# Editing a minibinder against a ketosteroid isomerase-like protein

Our target was a ketosteroid isomerase-like protein from Actinomycetes: MAATTEVEEFLATMLPRQRDAEQALCRGDARARTATWSRHDPVTLFGAAVTLRQGWDAVDATSRAIAERVADKHLRDYELQVVAAGADADLAYTVAFEHKTFVVDGEPVSYTLRVTHVYRREDGEWRIVHRHGDFPPPGQDARSPVTSREWPASLR

Our starting design was a minibinder of 70 residues: MSKLTEEEVREIAEEIIRAFREKLGPDKTSLEELKDALRSAFKGDDPDDKYLLEVMLQLIDQEKAADLAV

Backbone model:
Amino acid sequence: MAATTEVEEFLATMLPRQRDAEQALCRGDARARTATWSRHDPVTLFGAAVTLRQGWDAVDATSRAIAERVADKHLRDYELQVVAAGADADLAYTVAFEHKTFVVDGEPVSYTLRVTHVYRREDGEWRIVHRHGDFPPPGQDARSPVTSREWPASLR
Amino acid sequence: MSKLTEEEVREIAEEIIRAFREKLGPDKTSLEELKDALRSAFKGDDPDDKYLLEVMLQLIDQEKAADLAV
Repeated sequence: MAATTEVEEFLATMLPRQRDAEQALCRGDARARTATWSRHDPVTLFGAAVTLRQGWDAVDATSRAIAERVADKHLRDYELQVVAAGADADLAYTVAFEHKTFVVDGEPVSYTLRVTHVYRREDGEWRIVHRHGDFPPPGQDARSPVTSREWPASLR
Repeated sequence: MSKLTEEEVREIAEEIIRAFREKLGPDKTSLEELKDALRSAFKGDDPDDKYLLEVMLQLIDQEKAADLAV
């Protein structure tokens, strides 16, 4: 029998939980998402549309606001694409893309976030202490970033 | 030929989007109608126009997605 690495055990535990929590949020239920967060400061969020939230209460309020805004929308597609992860004793992290499509007023809205989560092990459970989510720079493929381009003078 | 930064390209894209919204009437125009108008105006094979269109469509999607994302 091969030993499971610390990062493999972390991912086996947390990826299903993260997938479930994010999909529940996108269907209007924030409870699983807020349950994944630590109640012990510091806890921080850099959101794609919010600069900074600090503390469990602020993160919870943000998640509930998102849940309310999406409750009447249809989540059509969801994918969590893990790029990298690490785990060592009581700290772990993931680097991922979150790919989503909602149907809003009959029209698809697709987006990708670049997401870093940092976890701390607390009472035997992994809890999020930091999320950084942002939109990739426009004009870059999430899988094949576009290099800088020279622009003709007519566009200036 | 001077090289534009990504920020400068984004600013140009935003100005074009604003102009199209104003021309089309923002309270009369769906998101898809706006995108279709931009696609039609930038339909040529010029790589620079294609890139600018890509940036504009992503900005429109990201603006809409801001209410959906964390």

Let me walk you around the site. The target's strands presented a hydrophobic surface of F102, V109, Y111 and L113, flanked by helix residues I66 and V70, with acidic E107 at one edge. A proline-rich target loop, F135 to Q140, offered rings to lean against and backbone groups for hydrogen bonds, and W151 extended the site.

Every structure and outcome here was predicted by computer, and none was measured. Each candidate was built from, and compared with, the best design so far, which I'll call the incumbent. Edits always name binder residues.

## 1. K64A

With K64A, the binder's predicted hold on the target tightened. In helix 3, the lysine had lain against target V104 and V109; alanine kept only V109. Elsewhere, binder L31 and K35 reached target E107, the latter through a salt bridge, while binder L68 lost target Y111. Perhaps removing a long, charged side chain from a hydrophobic patch let the binder settle differently. This became the incumbent.

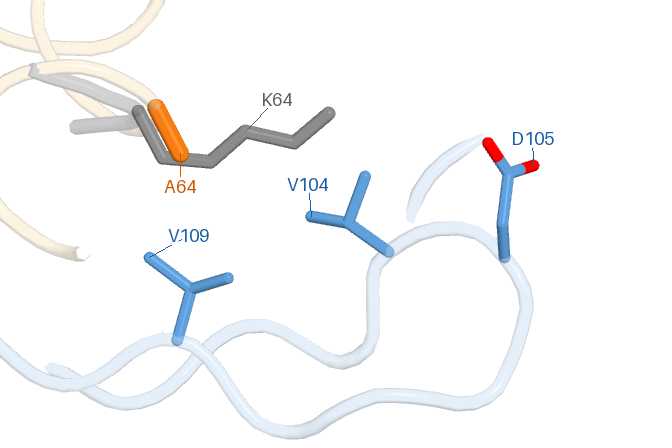
K64A beside target V104, D105 and V109, with the old side chain gray, the new one orange and target residues blue. Dashes in these pictures mark polar contacts in a single prediction; the text counts only contacts that most of the models share.

## 2. Q58E

We introduced Q58E, and what we got was no real shift in predicted binding. Glutamate, much the same shape as glutamine, preserved the hydrogen bond from helix 3 to the backbone of target G139 and added contact with P138. The incumbent stayed.

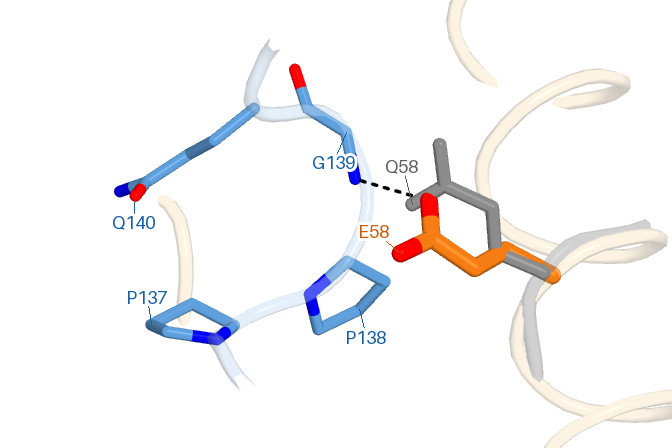
Q58E beside target P137, P138, G139 and Q140.

## 3. K3A/V70A

In the modelled complex, K3A/V70A bound less favorably than the incumbent. Loop position 3 had no lasting contact before or after. The binder's terminal valine, however, had rested against target L45 and I66, with a backbone hydrogen bond to A48. Alanine only grazed that pocket, so underfilling it seemed the likelier cause.

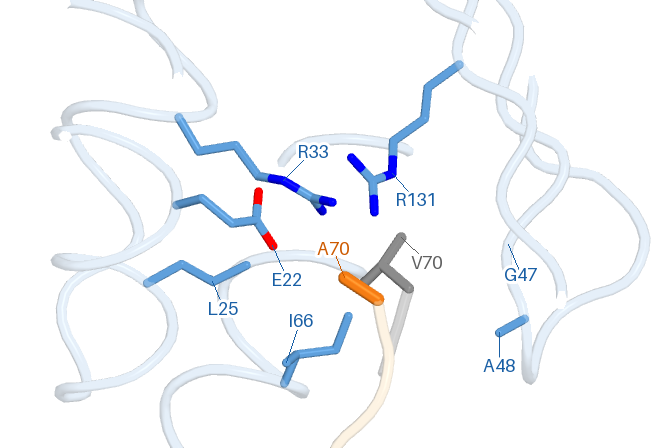
V70A among target R33, A48, I66 and R131.

## 4. S2V/D61F

With S2V/D61F, the predicted hold loosened sharply. Binder S2, in the opening loop, had no stable partner, but D61 in helix 3 had touched target V109 and hydrogen-bonded to the backbone of S110. The candidate could not be placed reliably. A bulky ring unable to make that bond may have been responsible, though the edits came together.

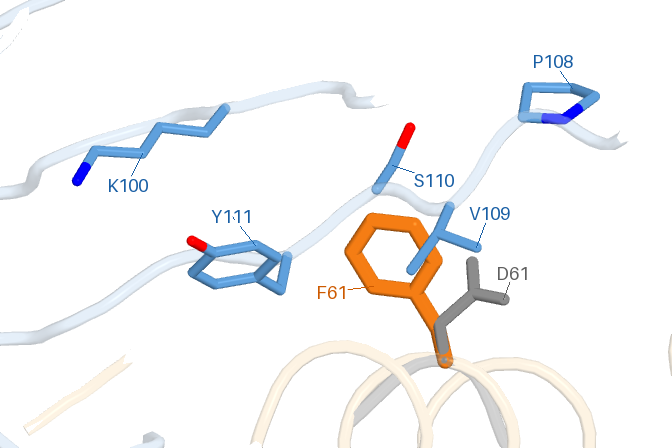
D61F laid onto the earlier design's pose, near target V109, S110 and Y111.

## 5. D61N

Introducing D61N gave us a decline in predicted binding. Asparagine kept the hydrogen bond to target S110, but leaned on that serine instead of V109. Binder L4 also gained target L155. So the hydrogen bond alone was apparently insufficient: aspartate's charge or exact seating probably mattered too.

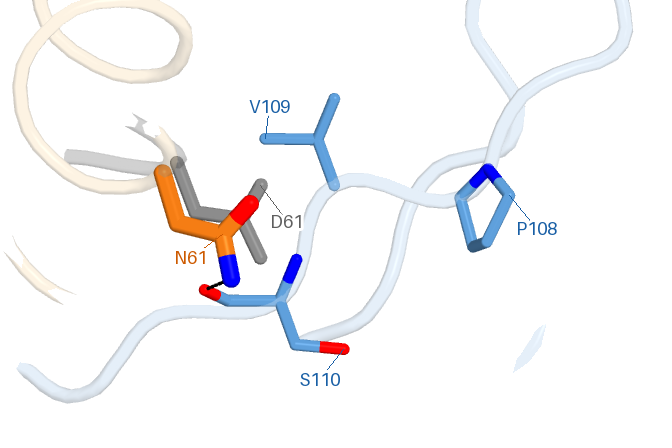
D61N beside target P108, V109 and S110.

## 6. E32M/D61V/D67W

In the calculations, E32M/D61V/D67W bound far less favorably than the incumbent. Three acidic residues became hydrophobic: E32 in helix 2 beside target E107, D61 at the target's V109 and S110, and D67 in the tail against target R69. No trustworthy arrangement emerged. Losing D61 was a plausible contributor, but I can't divide the blame.

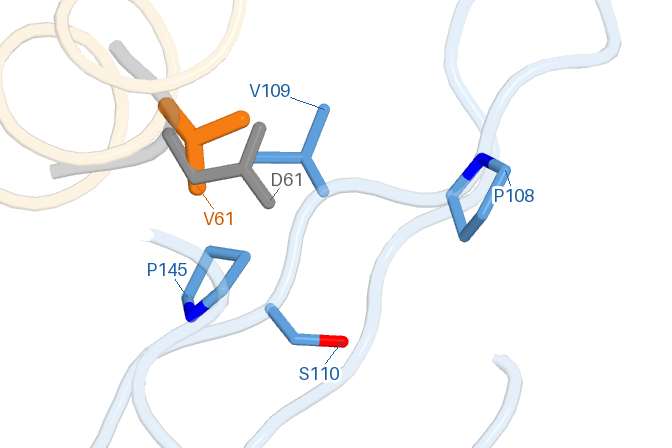
D61V near target P108, V109, S110 and P145.

## 7. G44S/K50Q

With G44S/K50Q, the computed hold was essentially unchanged. Neither loop position 44 nor position 50 in helix 3 engaged the target consistently, before or after, which probably explained the indifference. We kept the incumbent.

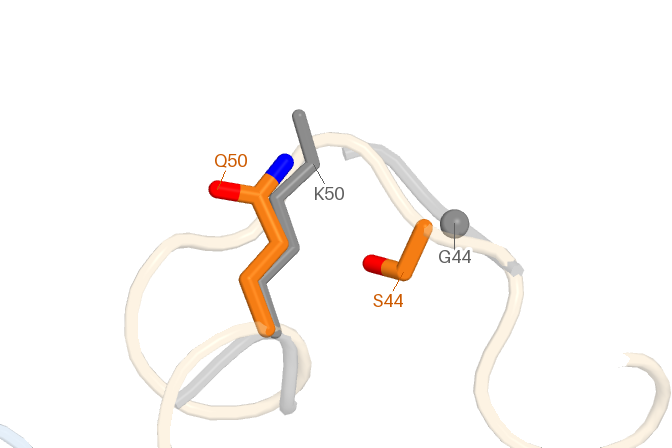
G44S/K50Q, with the old binder laid onto the new pose and no target residue close enough to draw.

## 8. D67L

We introduced D67L, and predicted binding declined. The tail's aspartate had rested against target R69; leucine hydrogen-bonded to it through the backbone instead. Binder E6 and D48 gained contacts with target W151 and S154, respectively, without rescuing the candidate. My reading is that a negative charge suited the neighboring arginine better.

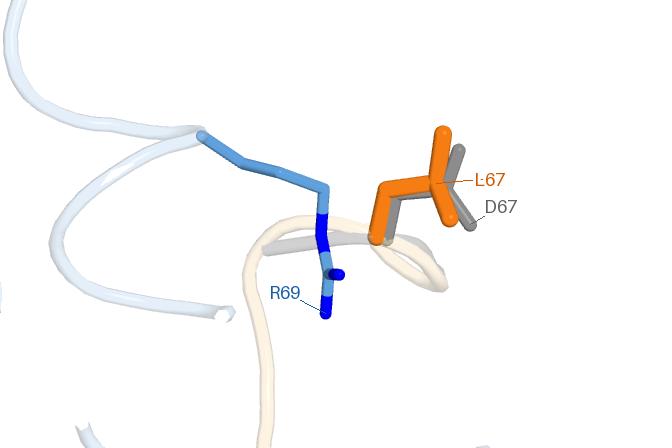
D67L beside target R69.

## 9. A19E/L31V/L52I

As modelled, A19E/L31V/L52I bound less favorably than the incumbent. Positions 19 and 52, in helices 1 and 3, had no persistent target partners. In helix 2, L31 had touched target E107, and the shorter valine did not. Binder K35 also lost its bonds to target E107 and P108, and binder D61 lost target V109, suggesting that this whole edge had loosened.

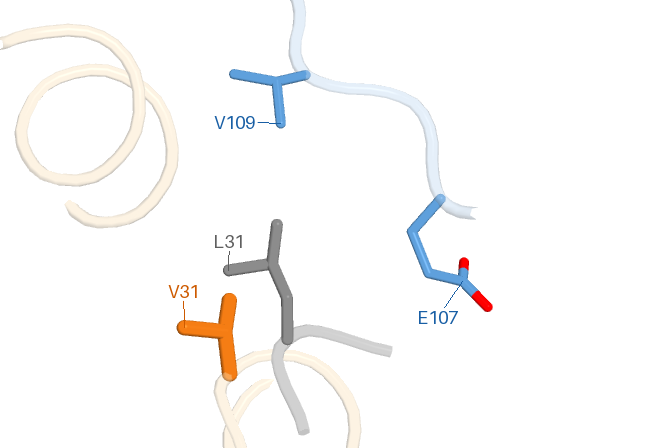
L31V near target E107 and V109.

## 10. E6W/D61M

With E6W/D61M, the predicted grip weakened. In helix 1, position 6 traded a hydrogen bond with target Q140 for contact with P138. Methionine at 61 touched target V109 and S110 but gave up the hydrogen bond. Binder L68 regained target Y111, while binder K35 lost its salt bridge. Added hydrophobic contact seemingly failed to repay the polar losses.

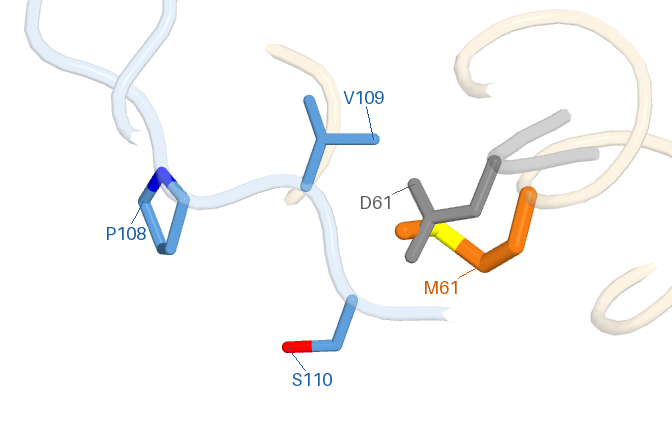
D61M beside target P108, V109 and S110.

## 11. Q58E/L59F

Introducing Q58E/L59F brought an improvement in predicted binding. Both new helix 3 residues lay against target P138, and E58 retained the bond to target G139. Binder R10 now also reached target P137 and the backbone of P138. Remember that Q58E alone changed little. That pointed to phenylalanine, alone or with the glutamate, perhaps because an aromatic face suited proline better than leucine had. This became the incumbent.

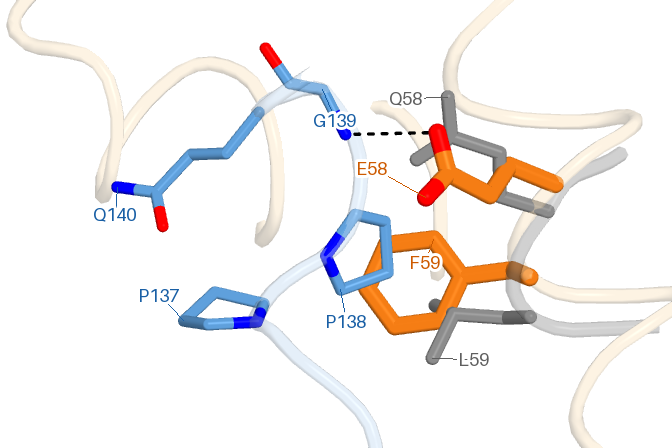
Q58E/L59F along target P137, P138, G139 and Q140.

## 12. M1Y/E58M/A69I

In the modelled complex, M1Y/E58M/A69I bound far less favorably than the incumbent. The first residue lost a glancing touch with target A153. Methionine at 58 kept target P138 but lost the G139 hydrogen bond. In the tail, isoleucine met the same target residues as alanine, Y111, L113 and F135, possibly crowding them. Binder L4 and R10 also lost contacts, so no single cause stood out.

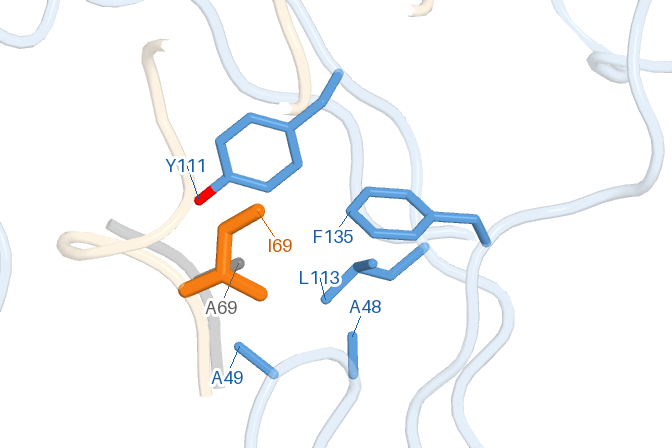
A69I among target A48, A49, Y111, L113 and F135.

## 13. V9D/L31R/P47N

With V9D/L31R/P47N, the predicted hold slackened greatly. Previously, V9 in helix 1 had touched target W151, L31 had touched target E107, and the backbone of P47 in helix 3 had bonded to target R69. Placing a charge against tryptophan could have been costly, but without a dependable pose, the contacts couldn't settle it.

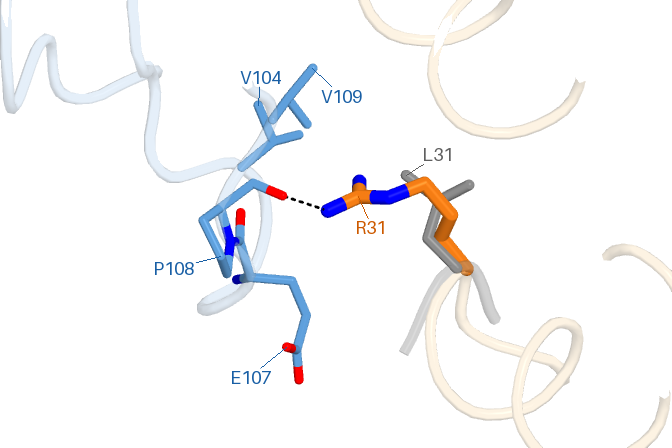
L31R near target V104, E107, P108 and V109.

## 14. Y51H/D61V

We introduced Y51H/D61V and got a steep decline in predicted binding. The tyrosine in helix 3 had spanned target G139, R149 and W151, and histidine offered a smaller ring. Valine could not reproduce aspartate's bond to target S110. The pose was uncertain, and either edit might have contributed.

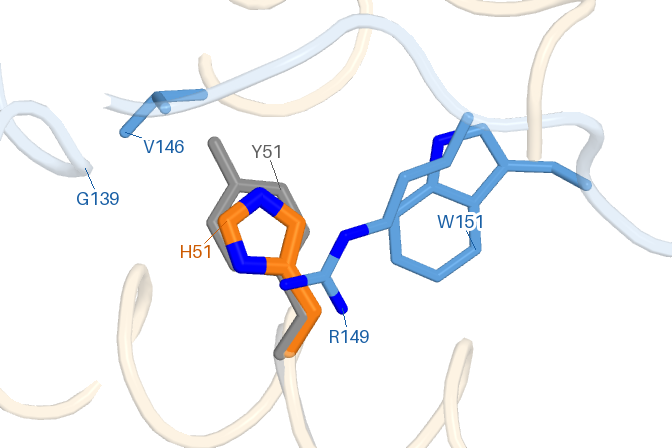
Y51H laid onto the earlier design's pose, near target G139, R149 and W151.

## 15. L68F

In the calculations, L68F bound more favorably than the incumbent. The tail's leucine had touched target V70 and F102; phenylalanine kept both and reached K73 and Y111. The binder's last residue gained a backbone hydrogen bond to target R131, although binder A65 lost target F135. The broader ring presumably filled this aromatic patch better. We carried it forward.

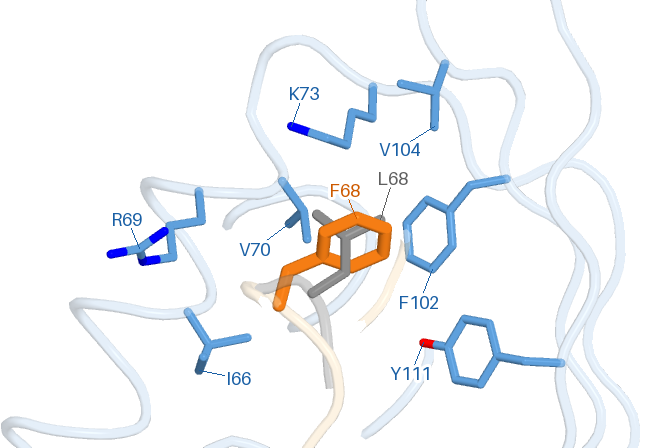
L68F among target V70, K73, F102 and Y111.

## 16. E14R/E32R/V70N

With E14R/E32R/V70N, the predicted hold tightened. Binder E32 had put one negative charge beside another, target E107. Arginine formed a salt bridge there and hydrogen-bonded to the backbone of target G106. Position 14 in helix 1 stayed off the interface, while the terminal asparagine kept target I66 and R131 but lost L45. Charge reversal was the most appealing explanation, though no candidate isolated it. All three edits were kept.

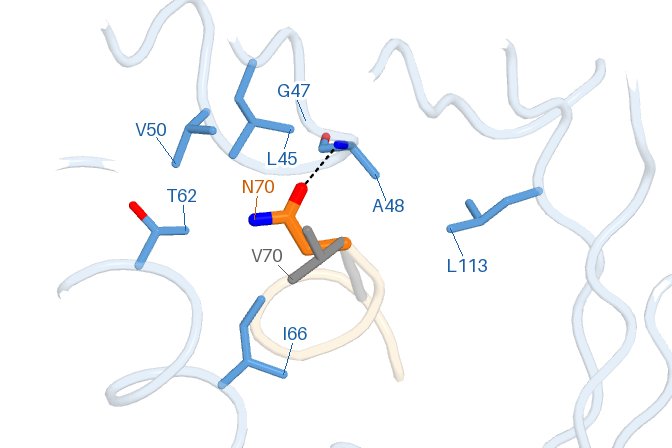
V70N near target L45, A48, I66 and L113.

## What this target wants

The best design combined E14R/E32R/Q58E/L59F/K64A/L68F/V70N. It was predicted to bind far better than the start, with a confidently modelled interface.

Here is its sequence: MSKLTEEEVREIAREIIRAFREKLGPDKTSLRELKDALRSAFKGDDPDDKYLLEVMLEFIDQEAAADFAN

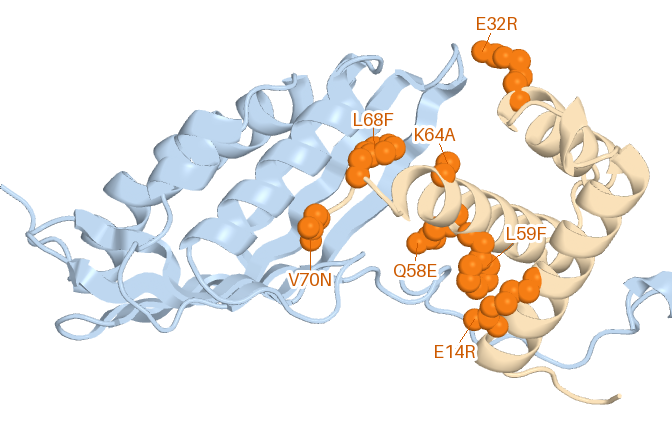
The final complex, with the target pale blue, the binder pale orange and side chains that differ from the start as orange spheres.

So what should you take home? The predictions favored aromatic side chains at binder position 59, against target P138, and at 68, against target F102 and Y111. Around target E107, they favored positive charge, supplied by binder R32, K35 and R39, with L31 alongside. In helix 3, they preferred a small residue at 64, aspartate at 61 and, apparently, a hydrogen-bonding side chain at 58.

Above all, they argued against replacing binder D61: every candidate that did so fared worse, even with asparagine alone. They also disfavored leucine at 67. More tentatively, since these edits came with others, they warned against shortening L31, enlarging A69 or shrinking the binder's last residue to alanine.